# Shaping a minibinder for a MarR-type protein

The target is an HTH marR-type domain-containing protein.

Target sequence: MSELPVVNQPPHRCGALLDHVTRRIRLRSESVLAPLGLRPRHLVALTVLRDLGGCSQQDLAKTLEMDSTNVVGLLNDLESANLIERRRSPEDRRRHIVELTDVGAKQLVKAEFALAGVEDEVLGALDNGQRETLYNLLYQAAGHAEAAACVESVHIDDC

Starting binder: PSEKEQQDLLFRVGEQVFIEQLNQVEAEGVGAEEFERRARQLFGIYDRIMKMFARKFKDEGAVYTEEDLRAKIRELFEEGKRKL

The predicted pose of the binder on its target:
């Protein structure tokens, strides 16, 4: 039986705890979205469409880092639920612009407010000062440029 | 029941009542922009309710059944809406 190298163990392991907390946030977010008929990828797509005011299917696929087959399936789901619609581009009638419907915009707002409570639930043992400290420490650890891009994302899966 | 069990109950019931409130506004048929304004107001009320109960469970050892908690949260939403 070979011996493993002797390694000094750190007194605290942040990585395992961060993994655990992140997984709880992800699982709880999925649970919150399911009754609304949404998966996390649906929410990301709707958010992008709201932020851009509409975009081509190809631009959406690029933004979501999805291949064309996967984005078609995603858009079919959203269209069948009446959350998006497609219209012809005024500049090129062979292209379609994907936009939120009024129903889609409302569903996104419901999802966003329902999700706002997830972090409060998962981090419920921490008070506001402790959560602010945690945020600042994570921001420092992530590197300021990468942290800034990350916090502009609306969902944990975008990082 | 433990504090953790009461906090878990609070989050589940609070979320359910908050969604119920949002669905009521959507049923009024308002446009998306007005819906968002109303949703933000309701979220402010929701946030205050959740913080109040979290302190009750932590600091006072309060215990509620699911039915009593739901009824009280609904009552507090109605009070909050009257103060808008």

All structures and binding effects here, however plausible, are computed rather than measured.

## Around target V32, K110 and F113

Round 1 makes two changes to the starting binder, our first reference: E15M and D68E. E15, on helix 1, rests against target V32, while D68, on helix 3, has no lasting target contact. Predicted affinity falls sharply. The model cannot place the binder with confidence, and this pair alone cannot tell us which change is responsible.

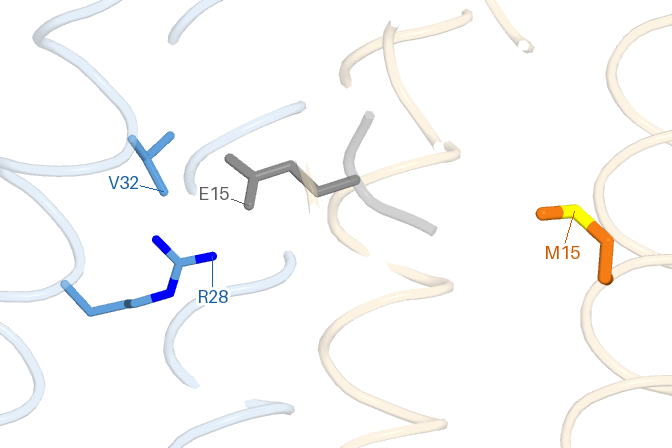
E15M overlaid on the reference pose near target R28 and V32, with the old side chain gray, the new one orange and target residues blue. Throughout, dashed lines are the polar contacts of just the one model drawn; the text follows the consensus of the predictions, so the two can differ.

Round 2 tries E15M by itself, replacing the glutamate beside target V32. This variant is also predicted to bind far more weakly, with no reliable pose. E15M is therefore enough to cause the drop in this background, though the contacts do not explain why.

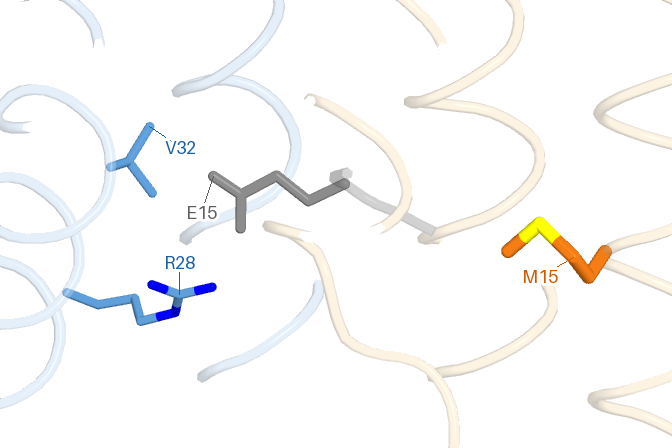
E15M overlaid on the reference pose, with target R28 and V32.

Round 3 pairs N23H with F43G. Binder N23 hydrogen-bonds to target K110, and F43, on helix 2, lies against target F113 and A116. The pair is predicted to be very harmful, and the binder's placement becomes uncertain. Glycine removes a large nonpolar ring and tends to loosen helices, while histidine may not preserve the hydrogen bond. Either could matter.

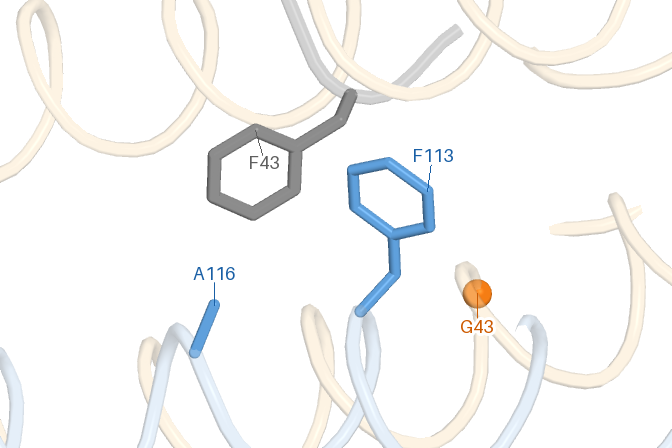
F43G overlaid on the reference pose, with target F113 and A116.

In round 4, E15V alters the contact with target V32, and R40M replaces an arginine leaning on target F113. By the model, binding becomes much less likely. No dependable pose emerges. Valine's modest fit to helices may contribute, but the two effects cannot be separated.

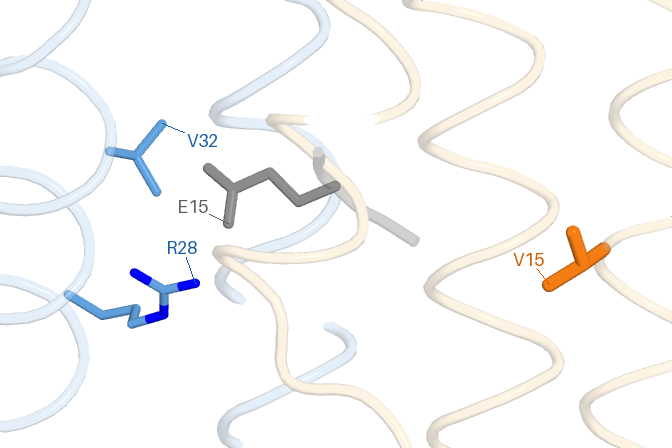
E15V overlaid on the reference pose, with target R28 and V32.

Round 5 combines E15A, beside target V32, with L22W, where leucine meets target K110. Predicted affinity drops steeply, leaving no trustworthy pose. Alanine may give up useful contact, or tryptophan may crowd the lysine.

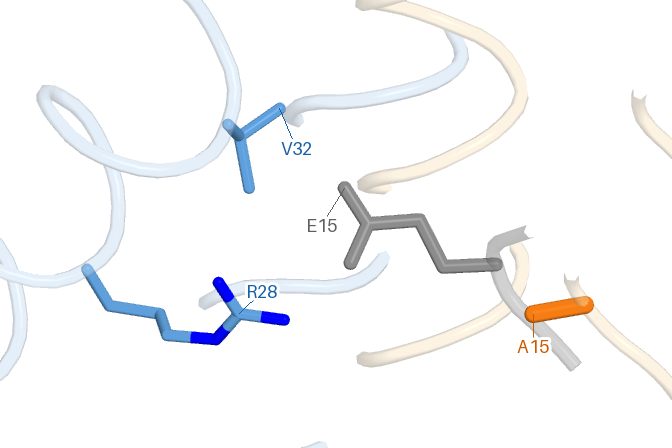
E15A overlaid on the reference pose, with target R28 and V32.

## Helix 3 and the binder's phenylalanines

Round 6 isolates D68E, at a position without a lasting target contact. The change is predicted to be harmless but brings no gain, so the reference stays. E68 makes no steady contact either, which probably explains why a slightly longer acid matters so little.

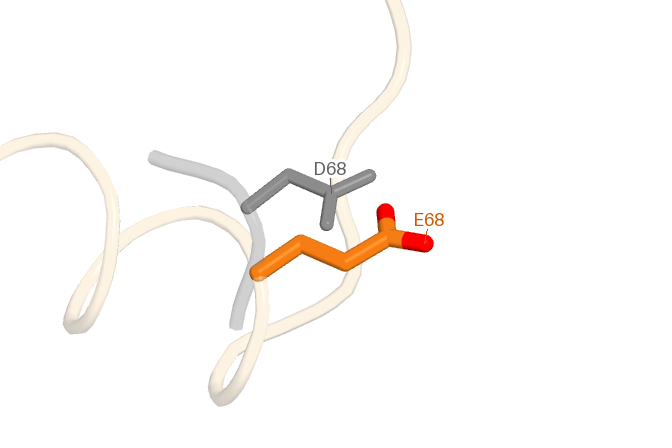
D68E, with no target residue near enough to draw.

Round 7 makes F43V alone, replacing the ring that meets target F113 and A116. The binder is predicted to bind much more weakly. Valine still reaches F113 but loses A116, and binder D47 no longer sits near target D120. A short, branched side chain apparently cannot cover the surface that phenylalanine does.

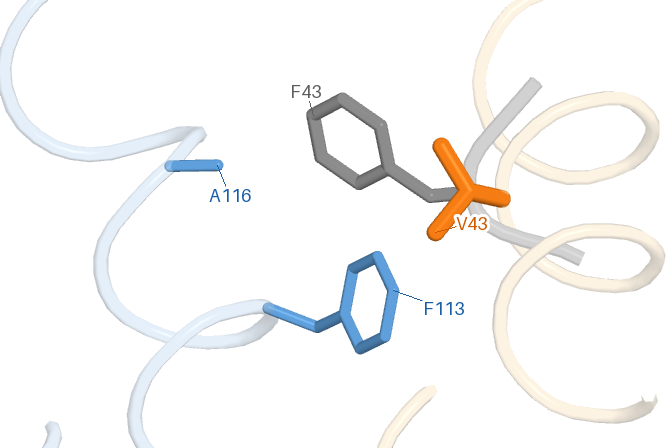
F43V beside target F113 and A116.

Round 8 brings F11L and E36I, at positions touching target E121 and V109, respectively. Together they are predicted to be strongly harmful. The pose is uncertain, so it is only a guess that leucine lacks the ring's reach or that isoleucine fits poorly.

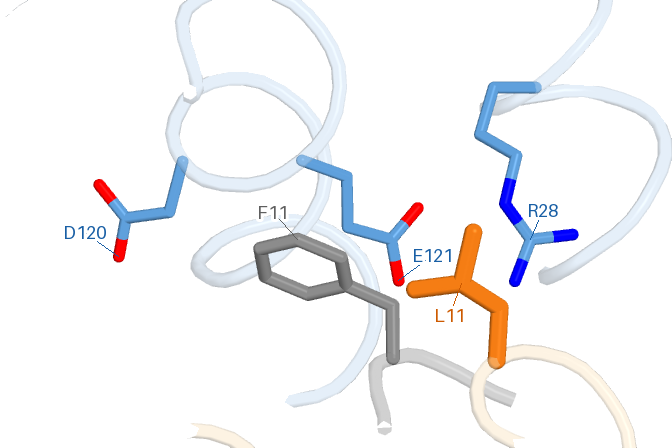
F11L with target R28, D120 and E121.

Round 9 changes helix 2 with E36K and A39G. The glutamate touches target V109, and the alanine target F113. The model finds this variant far less likely to bind and cannot settle its position. The new positive charge might repel target K106 and K110, while glycine removes a methyl group and may destabilize the helix.

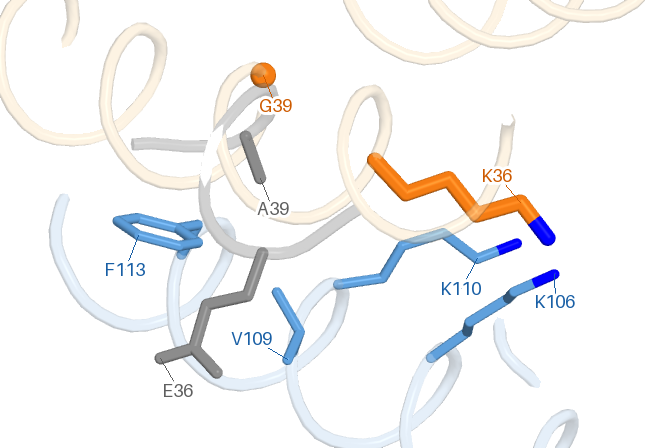
E36K and A39G overlaid on the reference pose, with target K106, V109, K110 and F113.

Round 10 tests F35D, where the ring nestles among target K106, V109 and K110. Predicted affinity plunges, and no convincing pose remains. Lysines have long hydrocarbon stems beneath their charges, so this patch probably suits a broad nonpolar group better than a short acid. The starting binder is still the reference.

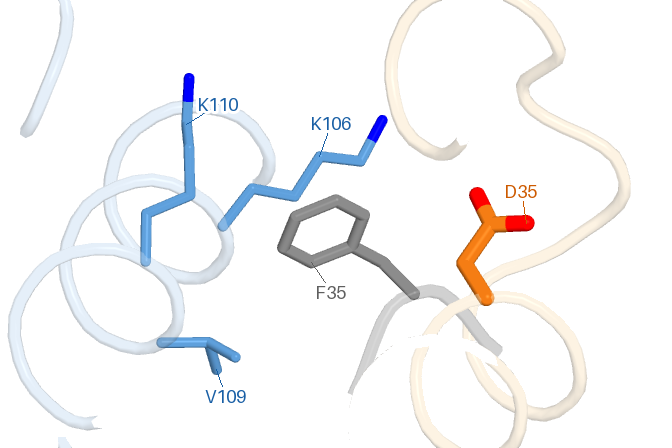
F35D overlaid on the reference pose, with target K106, V109 and K110.

## The charges at target D120 and R28

Round 11 combines D47R with D68E. Binder D47 sits near another acid, target D120, while D68 has no steady partner on the target. The variant is predicted to bind more tightly, and both changes enter the reference. R47 forms a salt bridge with D120, although it also approaches the positive target R131. Since D68E alone is neutral, the gain probably comes from turning repulsion into attraction at position 47.

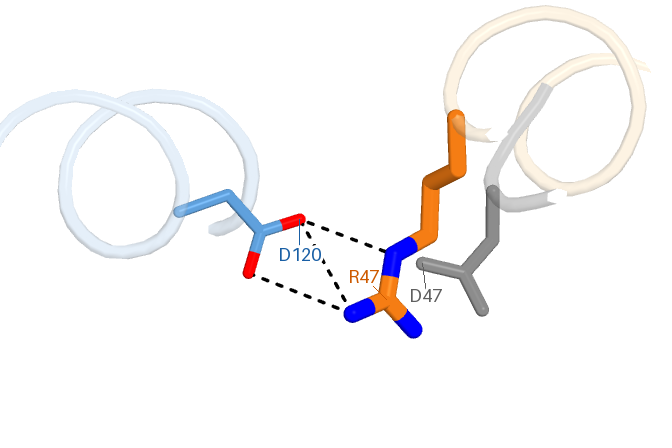
D47R beside target D120.

Round 12 tries D8E. In the new reference, binder D8 forms a salt bridge with target R28 and lies near the like-charged target E121. Predicted affinity holds about steady, and the change is not kept. E8 retains the bridge and avoids E121, suggesting that this repulsion costs little.

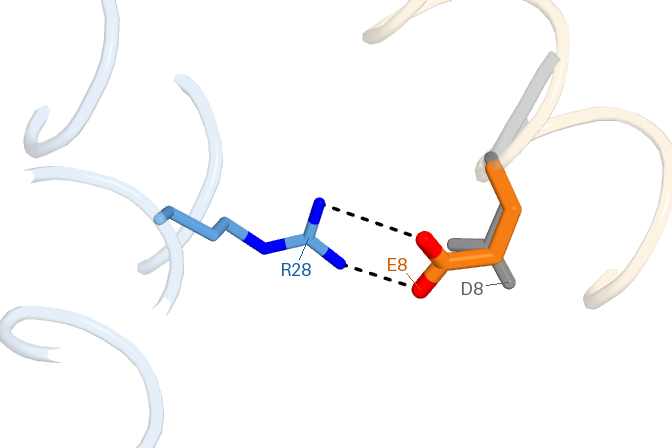
D8E beside target R28.

## Around target F113 and A114

Round 13 joins I19W, where isoleucine touches target L36, with F43V, beside target F113 and A116. Binding is much less likely, by the model. W19 meets target K110 and A114 instead, and V43 again loses A116. Binder D8 and F11 also lose hold of target R28. F43V could explain the drop, given round 7, so the tryptophan's own effect is unknown.

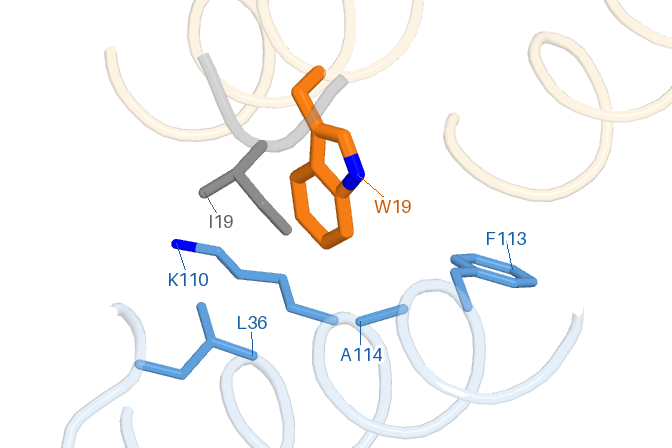
I19W with target L36, K110, F113 and A114.

Round 14 makes F18W and L22I, at residues resting on target F113 and K110, respectively. The pair is predicted to be harmful. Both new side chains keep those partners, yet binder D8 and F11 again part from target R28. The altered shapes may nudge helix 1, disturbing contacts farther along it.

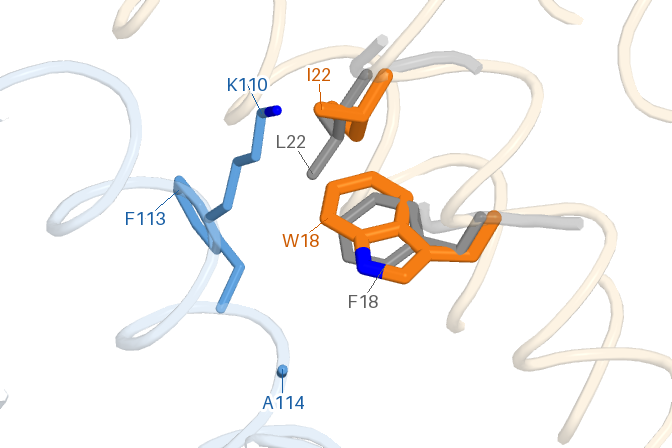
F18W and L22I with target K110, F113 and A114.

Round 15 applies E15M to the current reference, where the glutamate still lies against target V32. Predicted affinity rises, and this variant becomes the reference. M15 keeps V32 and also reaches target A114 and G117, a nonpolar surface that should suit its flexible, uncharged chain. The same change is predicted to be very harmful in round 2. Perhaps the R47 salt bridge now steadies the binder enough for the extra packing to count.

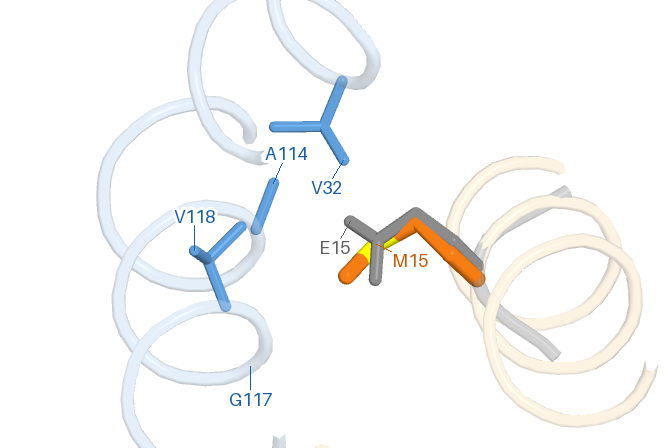
E15M with target V32, A114, G117 and V118.

Round 16 pairs L22K, beside target K110, with F43L, where the ring now covers target F113, A116 and G117. The result is predicted to bind far more weakly. K22 stays against K110 and adds a hydrogen bond to its backbone, and binder E36 gains target F113, but L43 misses G117. Reduced coverage would fit the other variants at position 43, though placing lysine beside lysine may also cost something.

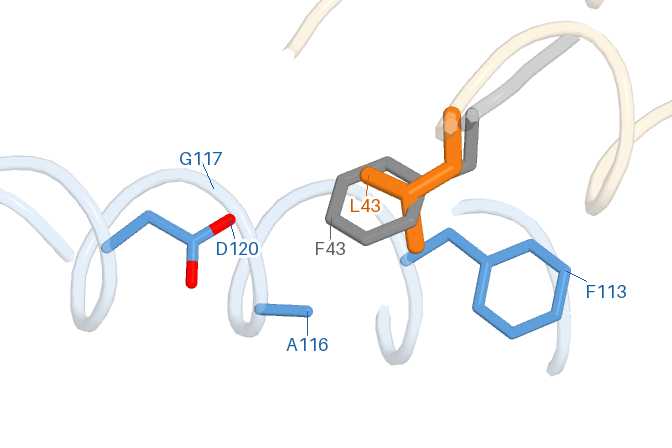
F43L with target F113, A116, G117 and D120.

## The patch at target K106

Round 17 tests F35E, replacing the ring among target K106, V109 and K110. Predicted affinity falls. E35 forms a salt bridge with K106 but gives up V109 and K110. Binder E26 also loses K106, and the backbone hydrogen bond between binder A32 and target D102 disappears. The new charge pair seems too little to repay those losses.

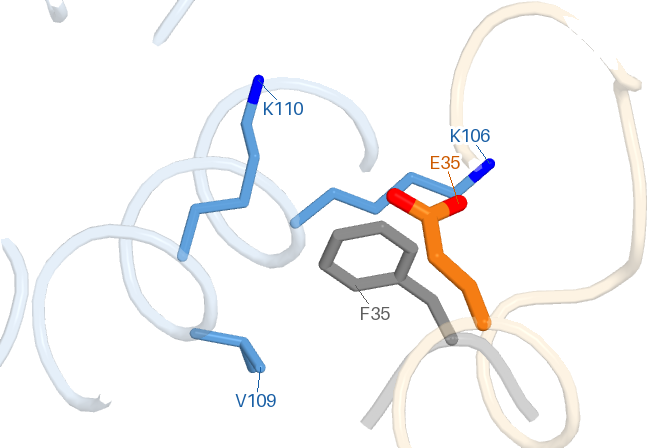
F35E with target K106, V109 and K110.

Round 18 combines F11M with F35D. Binder F11 now touches target R28, V32, V118 and E121, while F35 occupies its patch by target K106. The combination is predicted to be severely harmful. M11 retains only E121, D35 merely grazes K106, and binder V30 and A32 lose their backbone hydrogen bonds with the target. F35D is damaging alone in round 10, so it may account for much of this.

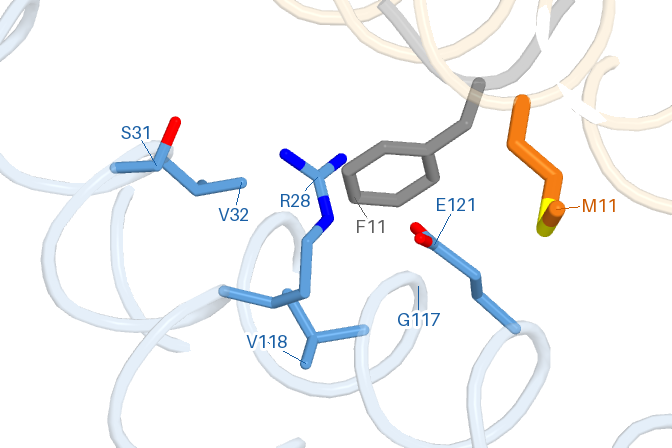
F11M with target R28, S31, V32, G117, V118 and E121.

## The whole interface

The best design is the reference from round 15, carrying E15M, D47R and D68E. It has a confidently modelled interface and is predicted to bind far more tightly than the start.

Final binder: PSEKEQQDLLFRVGMQVFIEQLNQVEAEGVGAEEFERRARQLFGIYRRIMKMFARKFKDEGAVYTEEELRAKIRELFEEGKRKL

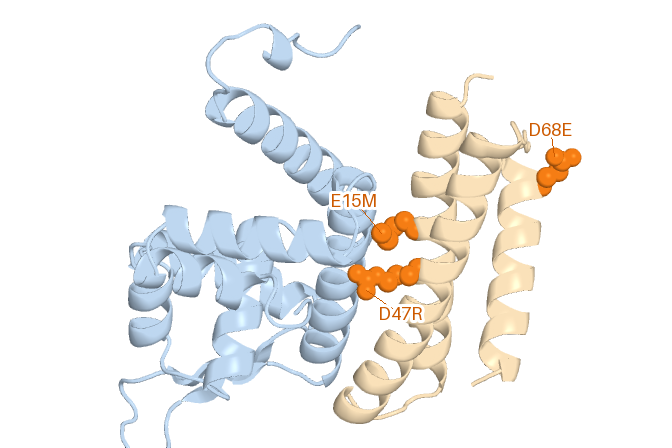
The final complex, with the target pale blue, the binder pale orange and side chains that differ from the start as orange spheres.

The predictions favor a binder that lays broad nonpolar side chains along this target's helices. The clearest cases are binder F35, against target K106, V109 and K110, and binder F43, across target F113, A116 and G117. Binder F11, F18, L22 and A39 also look worth keeping, though each is changed only alongside another residue.

Around that core, the modelled interface pairs opposite charges: binder R47 with target D120, an acid at binder position 8 with target R28, and binder E26 with target K110. Methionine is favored at binder position 15, but only in the background containing R47. Position 68 accepts either acid.

The predictions argue against shrinking F43, trading the F35 ring for an acid even when a salt bridge forms, and leaving a negative charge opposite target D120.